Biochemist: The starting design is a 75-residue minibinder against a DUF2283 domain-containing protein from Alphaproteobacteria.

Target: MIEFAGKSYEATIGSDLQRDGMYLELADQDQRVVGEIFFSDVDGKMTVTLFQPEVPLEMIEWMIATARVRLPPADTTPG

Starting design: NPNEPRRTTRVVVPVDPARFHAFGLANREALAKYPGIELTKGERDGDRVTFFLSFLASIDEEYVEDAAREVAAQQ

Computed backbone of the complex, before any changes:
């Protein structure tokens, strides 16, 4: 449970076995997904999808920072 | 057929958090002996992962249970 701009969200880290990658997903208290960051095993790229027209900026900042740490393989450290 | 009904079942397993994506890929490979059962994703909840199995609703329940036991046996 994480709070941004006075609203609570639930974060999920998962393994997508159909797209071959890992994702970070945020849902609001109504269990609606508000955003996803996906790391692809295929090309190593990350993408962001937003499911609402307006989200807290703090939410985006947190998602990006967390995705960079948690989604890529741990042994790909550039220094 | 896009109109054929599908069902989903969940299997919760303990997992090393650093390895759960690789564990999921290995489980997908292990399920190759259960045609018709698709491992779609694993969601982490602390030290456990919930794996989601998707299949046509017409598939025999005993067959699905055997596939779920295969996933549950992976450690």

How does the binder sit?

Structural biologist: All the structures and outcomes here are computed, not measured. The binder's second strand pairs with the target, its Thr40, Gly42 and Arg44 making backbone hydrogen bonds to target Leu17, Ser15 and Ile13, respectively. From the binder's first helix, Phe20 and His21 rest against target Ser15 and Met22, while Leu25 and Arg28 meet the target's Leu17 loop. Each mutant is compared with the parent sequence, meaning the best design so far.

Biochemist: What does the replacement p.Glu38Asp do?

Structural biologist: Glu38, on the binder's second strand, hydrogen-bonds to target Gln18. The mutant ranks about the same, so the parent sequence stays. The shorter aspartate makes no lasting target contact, which suggests that this bond contributes little.

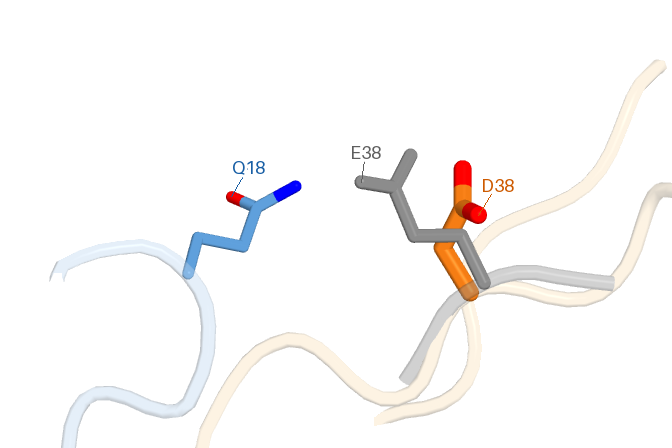
Binder p.Glu38Asp beside target Gln18, with the old side chain gray, the new one orange and target residues blue. Each close-up shows one of several predicted models, with close polar atoms joined by dashes; the discussion ignores those that don't recur across predictions.

Biochemist: And p.His21Asn, in the helix?

Structural biologist: His21 hydrogen-bonds to target Ser15 and Asp41, and nestles against them, Gly21 and Met22. This mutant is predicted to bind far worse and cannot be placed reliably. Asparagine is also polar, but may be too small to fill the site and reach those partners.

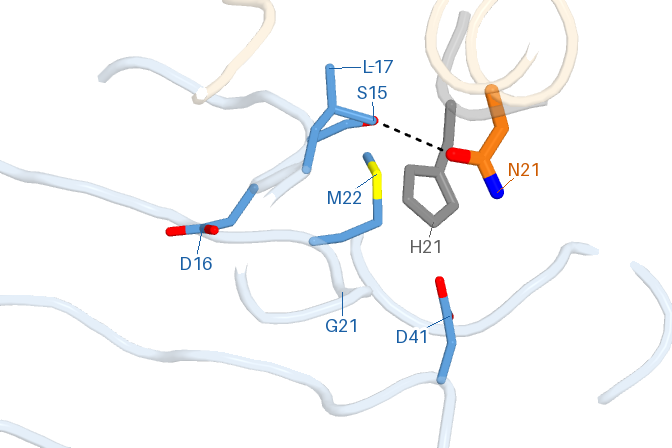
Binder p.His21Asn with target Ser15, Gly21, Met22 and Asp41.

Biochemist: What about p.Glu38Tyr?

Structural biologist: Here a ring replaces the glutamate bonded to target Gln18. The mutant ranks far worse, with no dependable binding arrangement. Since aspartate gives up that bond harmlessly, tyrosine's bulk or lack of negative charge is the likelier problem.

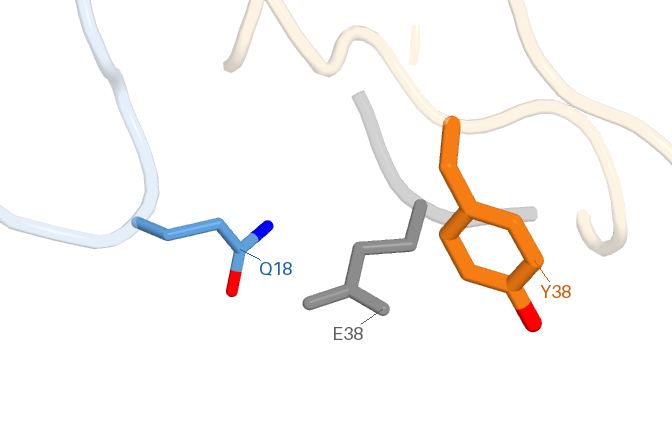
Binder p.Glu38Tyr with target Gln18.

Biochemist: How does p.Lys41Met fare?

Structural biologist: Lys41, on the binder's second strand, only grazes target Ser15, Asp16, Leu17 and Tyr23. Predicted binding is far worse, and the binder's placement becomes uncertain. Such light contacts do not explain so large a loss.

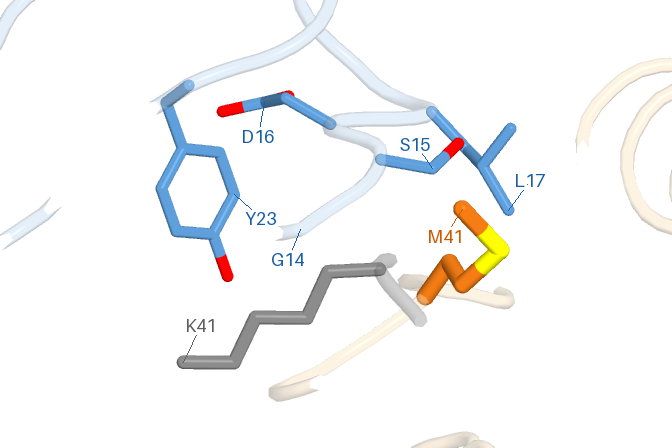
Binder p.Lys41Met laid onto the parent sequence's pose, with target Ser15, Asp16, Leu17 and Tyr23.

Biochemist: And p.Lys41Leu at the same position?

Structural biologist: This exchanges the same lightly touching lysine for a branched hydrophobic residue. It too ranks far worse, without a trustworthy model of the complex. Both replacements remove a positive charge near target Asp16, so electrostatics may matter here.

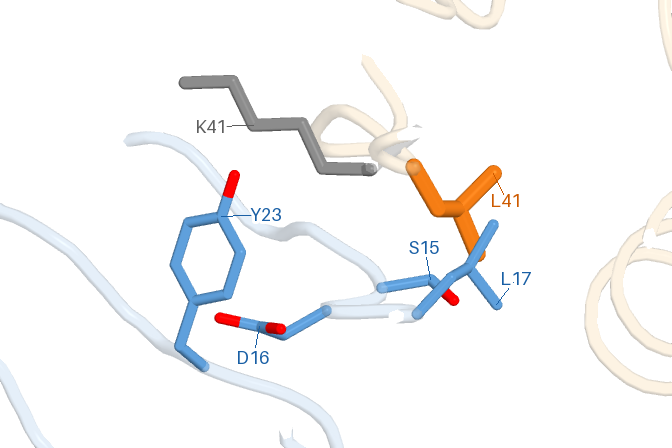
Binder p.Lys41Leu overlaid on the parent sequence's pose, with target Ser15, Asp16, Leu17 and Tyr23.

Biochemist: What happens with p.Phe20Asn?

Structural biologist: Phe20, in the binder's helix, lies across target Ile13, Gly14, Ser15 and Met22. The mutant ranks worse. Asparagine merely brushes Ser15. Binder Lys41 settles against target Tyr23, but binder Glu43 loses its bond to that tyrosine, and binder Phe51 leaves target Leu17. A broad ring probably covers the flat surface at Gly14 as a small amide cannot.

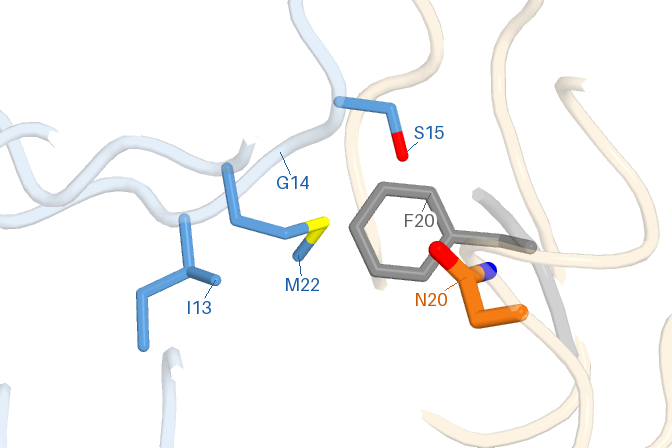
Binder p.Phe20Asn with target Ile13, Gly14, Ser15 and Met22.

Biochemist: What about p.His21Arg/p.Arg28Lys together?

Structural biologist: His21 bonds to target Ser15 and Asp41, while Arg28 bonds to the target's Leu17 backbone and forms a salt bridge with its Asp20. The ranking is essentially unchanged, and neither replacement is kept. Arg21 forms a salt bridge with target Asp41, touches Met22 and Pro73, and bonds to the Leu71 backbone. Lys28 retains arginine's interactions and also leans on Leu17. Other contacts shift, including the loss of binder Leu25's packing against Leu17, so gains and losses may cancel.

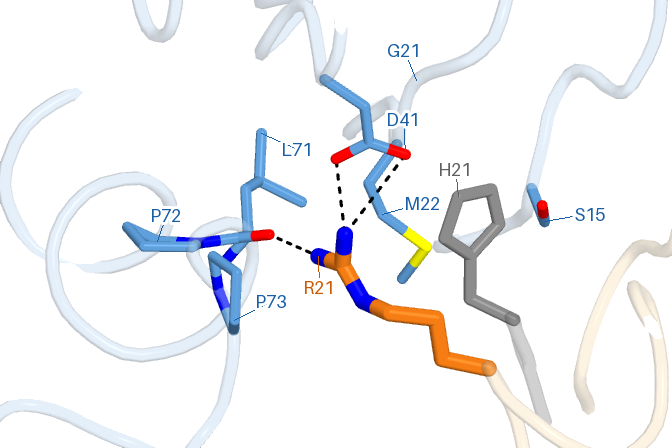
Binder p.His21Arg with target Met22, Asp41, Leu71 and Pro73.

Biochemist: And p.Gly24Ala?

Structural biologist: Gly24, in the binder's helix, scarcely reaches target Leu17. The mutant ranks better and becomes the parent sequence. Ala24 now presses against Leu17, as does binder Arg28. The added methyl probably fills a gap and may steady the helix. That apparently outweighs the contacts lost by binder Phe20, Glu43 and Phe51 with target Ile13, Tyr23 and Leu17, respectively.

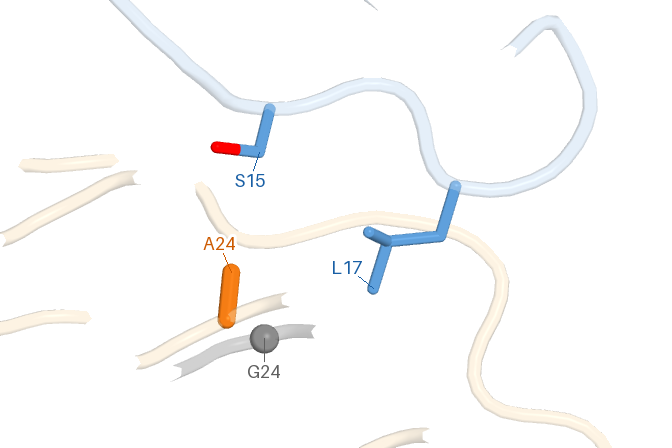
Binder p.Gly24Ala with target Ser15 and Leu17.

Biochemist: With Ala24 in place, what does p.His21Tyr do?

Structural biologist: His21 still links target Ser15 and Asp41 beside Gly21 and Met22. With tyrosine, the design is predicted to bind far worse, and no clear pose emerges. The larger, neutral ring may be unable to reproduce histidine's hydrogen-bond geometry.

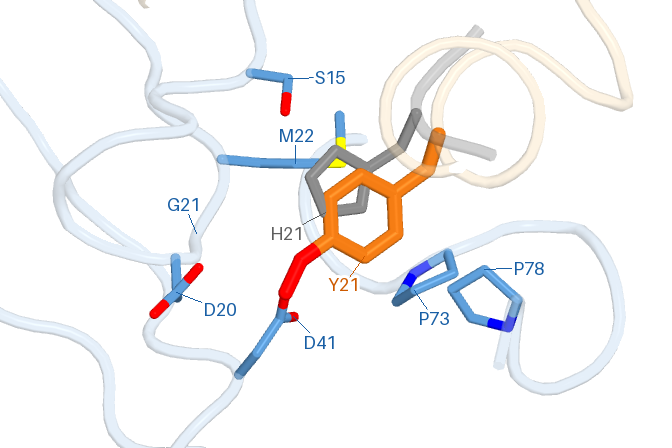
Binder p.His21Tyr with target Ser15, Gly21, Met22 and Asp41.

Biochemist: And the combination p.His21Tyr/p.Thr40Val?

Structural biologist: Besides that histidine, this changes the strand residue Thr40, which pairs with the target's Leu17 backbone and touches its Gln18. The mutant ranks far worse, with its position unresolved. Tyrosine alone does likewise, so valine's effect cannot be judged.

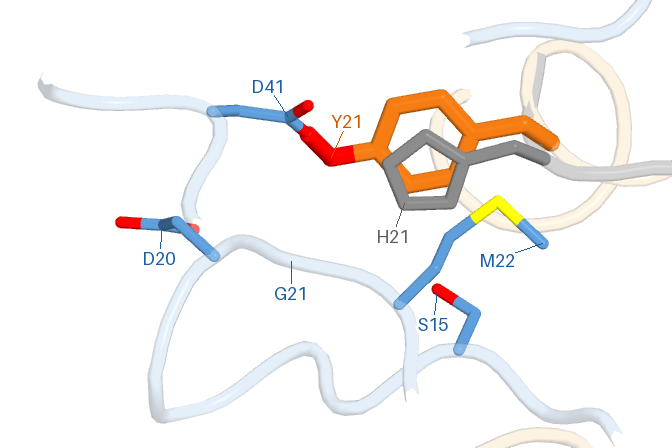
Binder p.His21Tyr with target Ser15, Asp20, Gly21, Met22 and Asp41.

Biochemist: How does p.Lys41Leu behave in this parent sequence?

Structural biologist: It again removes the lysine skimming target Ser15, Asp16, Leu17 and Tyr23. The design ranks far worse and lacks a reliable pose. Ala24 evidently cannot make up for whatever lysine supplies.

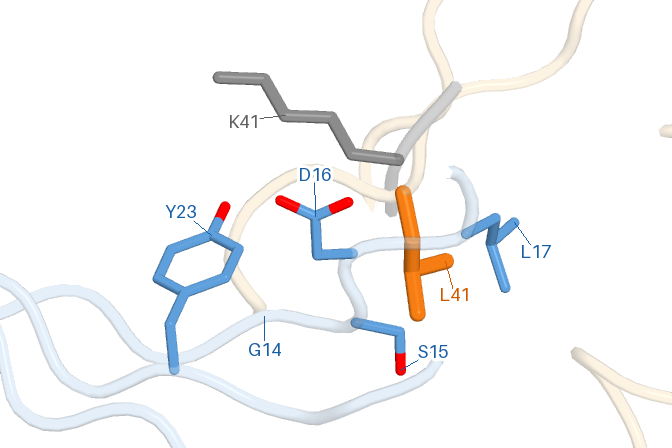
Binder p.Lys41Leu superimposed on the parent sequence's pose, with target Ser15, Asp16, Leu17 and Tyr23.

Biochemist: What about p.Glu43Asn?

Structural biologist: Glu43, on the binder's second strand, rests on target Thr12, close to the negative charge of target Glu25. This mutant is predicted to bind better and is carried forward. Asn43 keeps the Thr12 contact and hydrogen-bonds to target Tyr23. A neutral amide probably helps by relieving repulsion while still offering a polar partner.

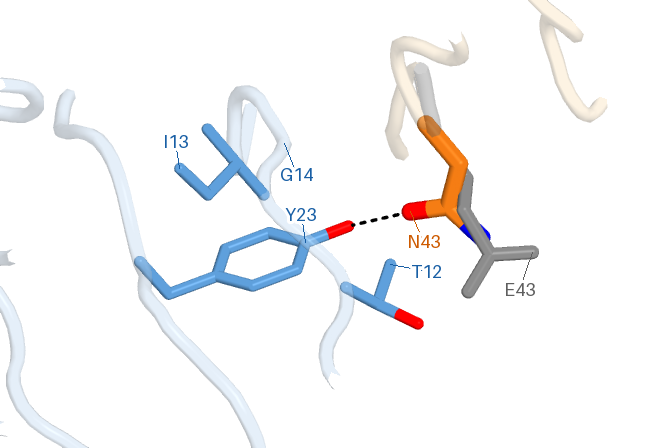
Binder p.Glu43Asn with target Thr12, Ile13, Gly14 and Tyr23.

Biochemist: And p.Arg28Ile, back in the helix?

Structural biologist: Arg28 lies against target Leu17, bonds to its backbone and pairs with Asp20. Isoleucine ranks far worse, leaving the complex poorly defined. Its short, nonpolar side chain can supply neither the hydrogen bond nor the salt bridge, which likely accounts for the loss.

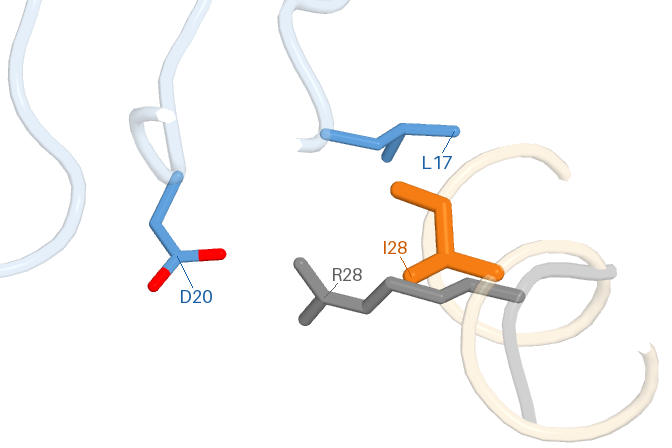
Binder p.Arg28Ile laid onto the parent sequence's pose, with target Leu17 and Asp20.

Biochemist: What comes of p.Arg19Trp/p.His21Val?

Structural biologist: Arg19, in a binder loop, has no persistent target contact, whereas His21 bonds to target Ser15 and Asp41. Predicted binding is far worse, with no convincing placement. Valine's side chain cannot hydrogen-bond, making it the likelier cause, though tryptophan may contribute.

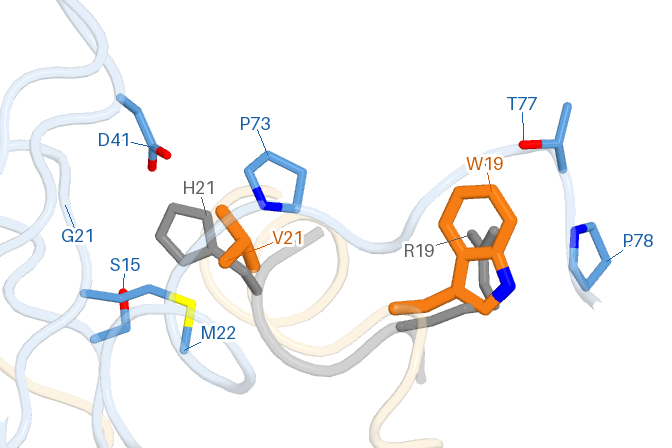
Binder p.Arg19Trp/p.His21Val with target Ser15, Met22, Asp41 and Pro73.

Biochemist: And p.Arg28Lys/p.Arg44Leu?

Structural biologist: Arg28 holds target Leu17 and Asp20. Arg44, on the binder's second strand, pairs with the target's Ile13 backbone but sits near its positively charged Arg70. The mutant ranks better, and both replacements enter the parent sequence. Lys28 preserves arginine's contacts and Leu44 keeps the backbone bond, while binder Glu38 loses its bond to target Gln18. Less repulsion from Arg70 is a plausible reason, but neither replacement appears alone.

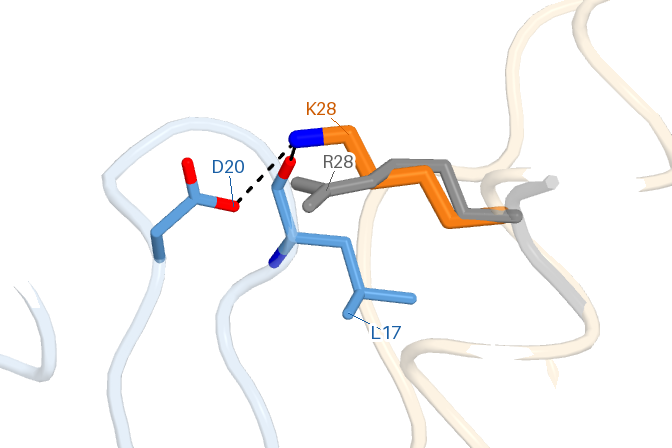
Binder p.Arg28Lys with target Leu17 and Asp20.

Biochemist: What does p.Leu25Arg/p.Gly42Ala change?

Structural biologist: In the helix, Leu25 now only brushes target Leu17, Asp20 and Asp41. In the strand, Gly42 pairs with target Ser15. The mutant ranks roughly level with the parent sequence and is not kept. Arg25 remains peripheral, Ala42 retains the backbone bond, and binder Lys28 loses its salt bridge to Asp20. The pair seems tolerated without adding useful contact.

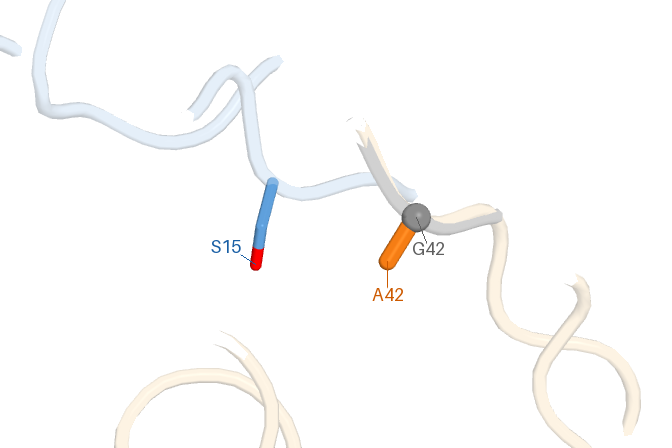
Binder p.Gly42Ala with target Ser15.

Biochemist: How about p.His21Tyr/p.Asn43Glu?

Structural biologist: His21 bonds to target Ser15 and Asp41, while Asn43 touches target Thr12 and bonds to Tyr23. This mutant ranks far worse. Tyr21 packs broadly, reaching target Pro73, and bonds to Asp41 but not Ser15. Glu43 keeps Thr12 but loses the Tyr23 bond. Binder Gly42 gains a bond to Ser15 and Leu44 meets target Ile13, yet the lost side-chain bonds and restored negative charge may matter more.

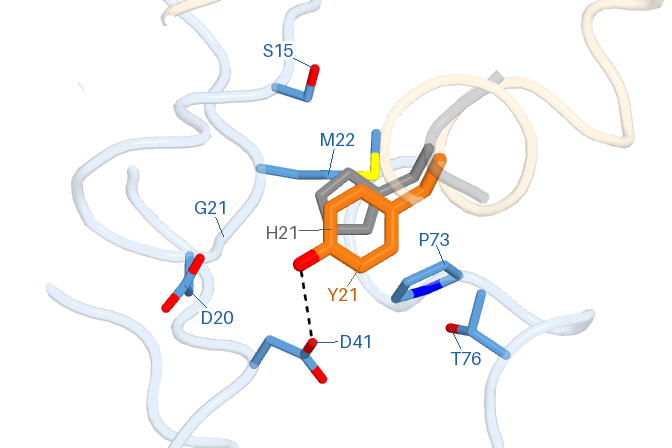
Binder p.His21Tyr with target Ser15, Gly21, Met22, Asp41 and Pro73.

Biochemist: And p.His21Tyr/p.Gly42Ala?

Structural biologist: Both original residues bond to target Ser15, Gly42 through its backbone, and His21 also bonds to target Asp41. The design is predicted to bind far worse. Ala42 maintains the strand pairing. Tyr21 touches target Met22 and Pro73 and bonds to Asp41, but loses Ser15 and Gly21. Tyrosine is the probable cause, since every mutant carrying it ranks far worse.

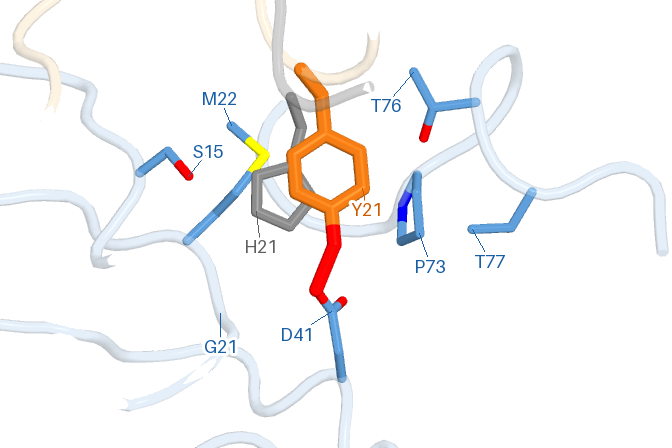
Binder p.His21Tyr with target Ser15, Met22, Asp41 and Pro73.

Biochemist: Which design is best overall?

Structural biologist: The one carrying p.Gly24Ala/p.Arg28Lys/p.Glu43Asn/p.Arg44Leu. It ranks far better than the start, and its interface is predicted with confidence.

Final design: NPNEPRRTTRVVVPVDPARFHAFALANKEALAKYPGIELTKGNLDGDRVTFFLSFLASIDEEYVEDAAREVAAQQ

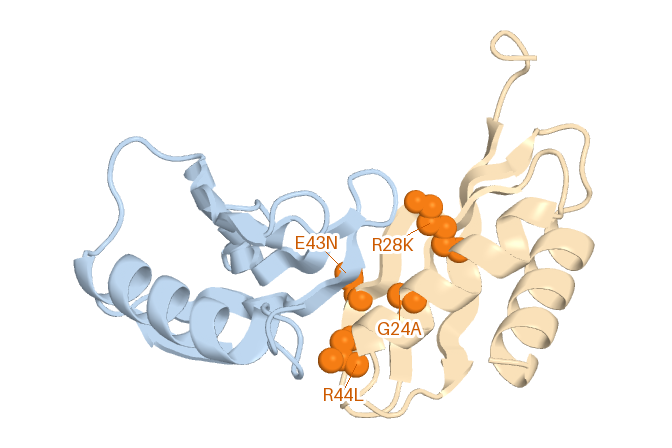
The whole final complex, with the target pale blue, the binder pale orange and side chains that differ from the start as orange spheres.

Biochemist: So what does this target want from a binder?

Structural biologist: The predictions favor a strand that pairs through binder positions 40, 42 and 44 with target Leu17, Ser15 and Ile13, with a helix alongside. In that helix, they favor phenylalanine at 20 over target Gly14 and Met22, and histidine at 21 between target Ser15 and Asp41, although arginine is tolerated there together with Lys28. Alanine at 24 joins binder Leu39 against target Leu17. Position 28 suits a long, positive side chain that reaches the Leu17 backbone and target Asp20.

Along the strand, the predictions favor an acidic residue at 38, lysine at 41 and a neutral amide at 43. Leucine at 44 may help too, though it appears only alongside Lys28. They disfavor asparagine at 20, asparagine, tyrosine and probably valine at 21, isoleucine at 28, tyrosine at 38, and methionine or leucine at 41. They also suggest avoiding like charges beside target Glu25 and Arg70.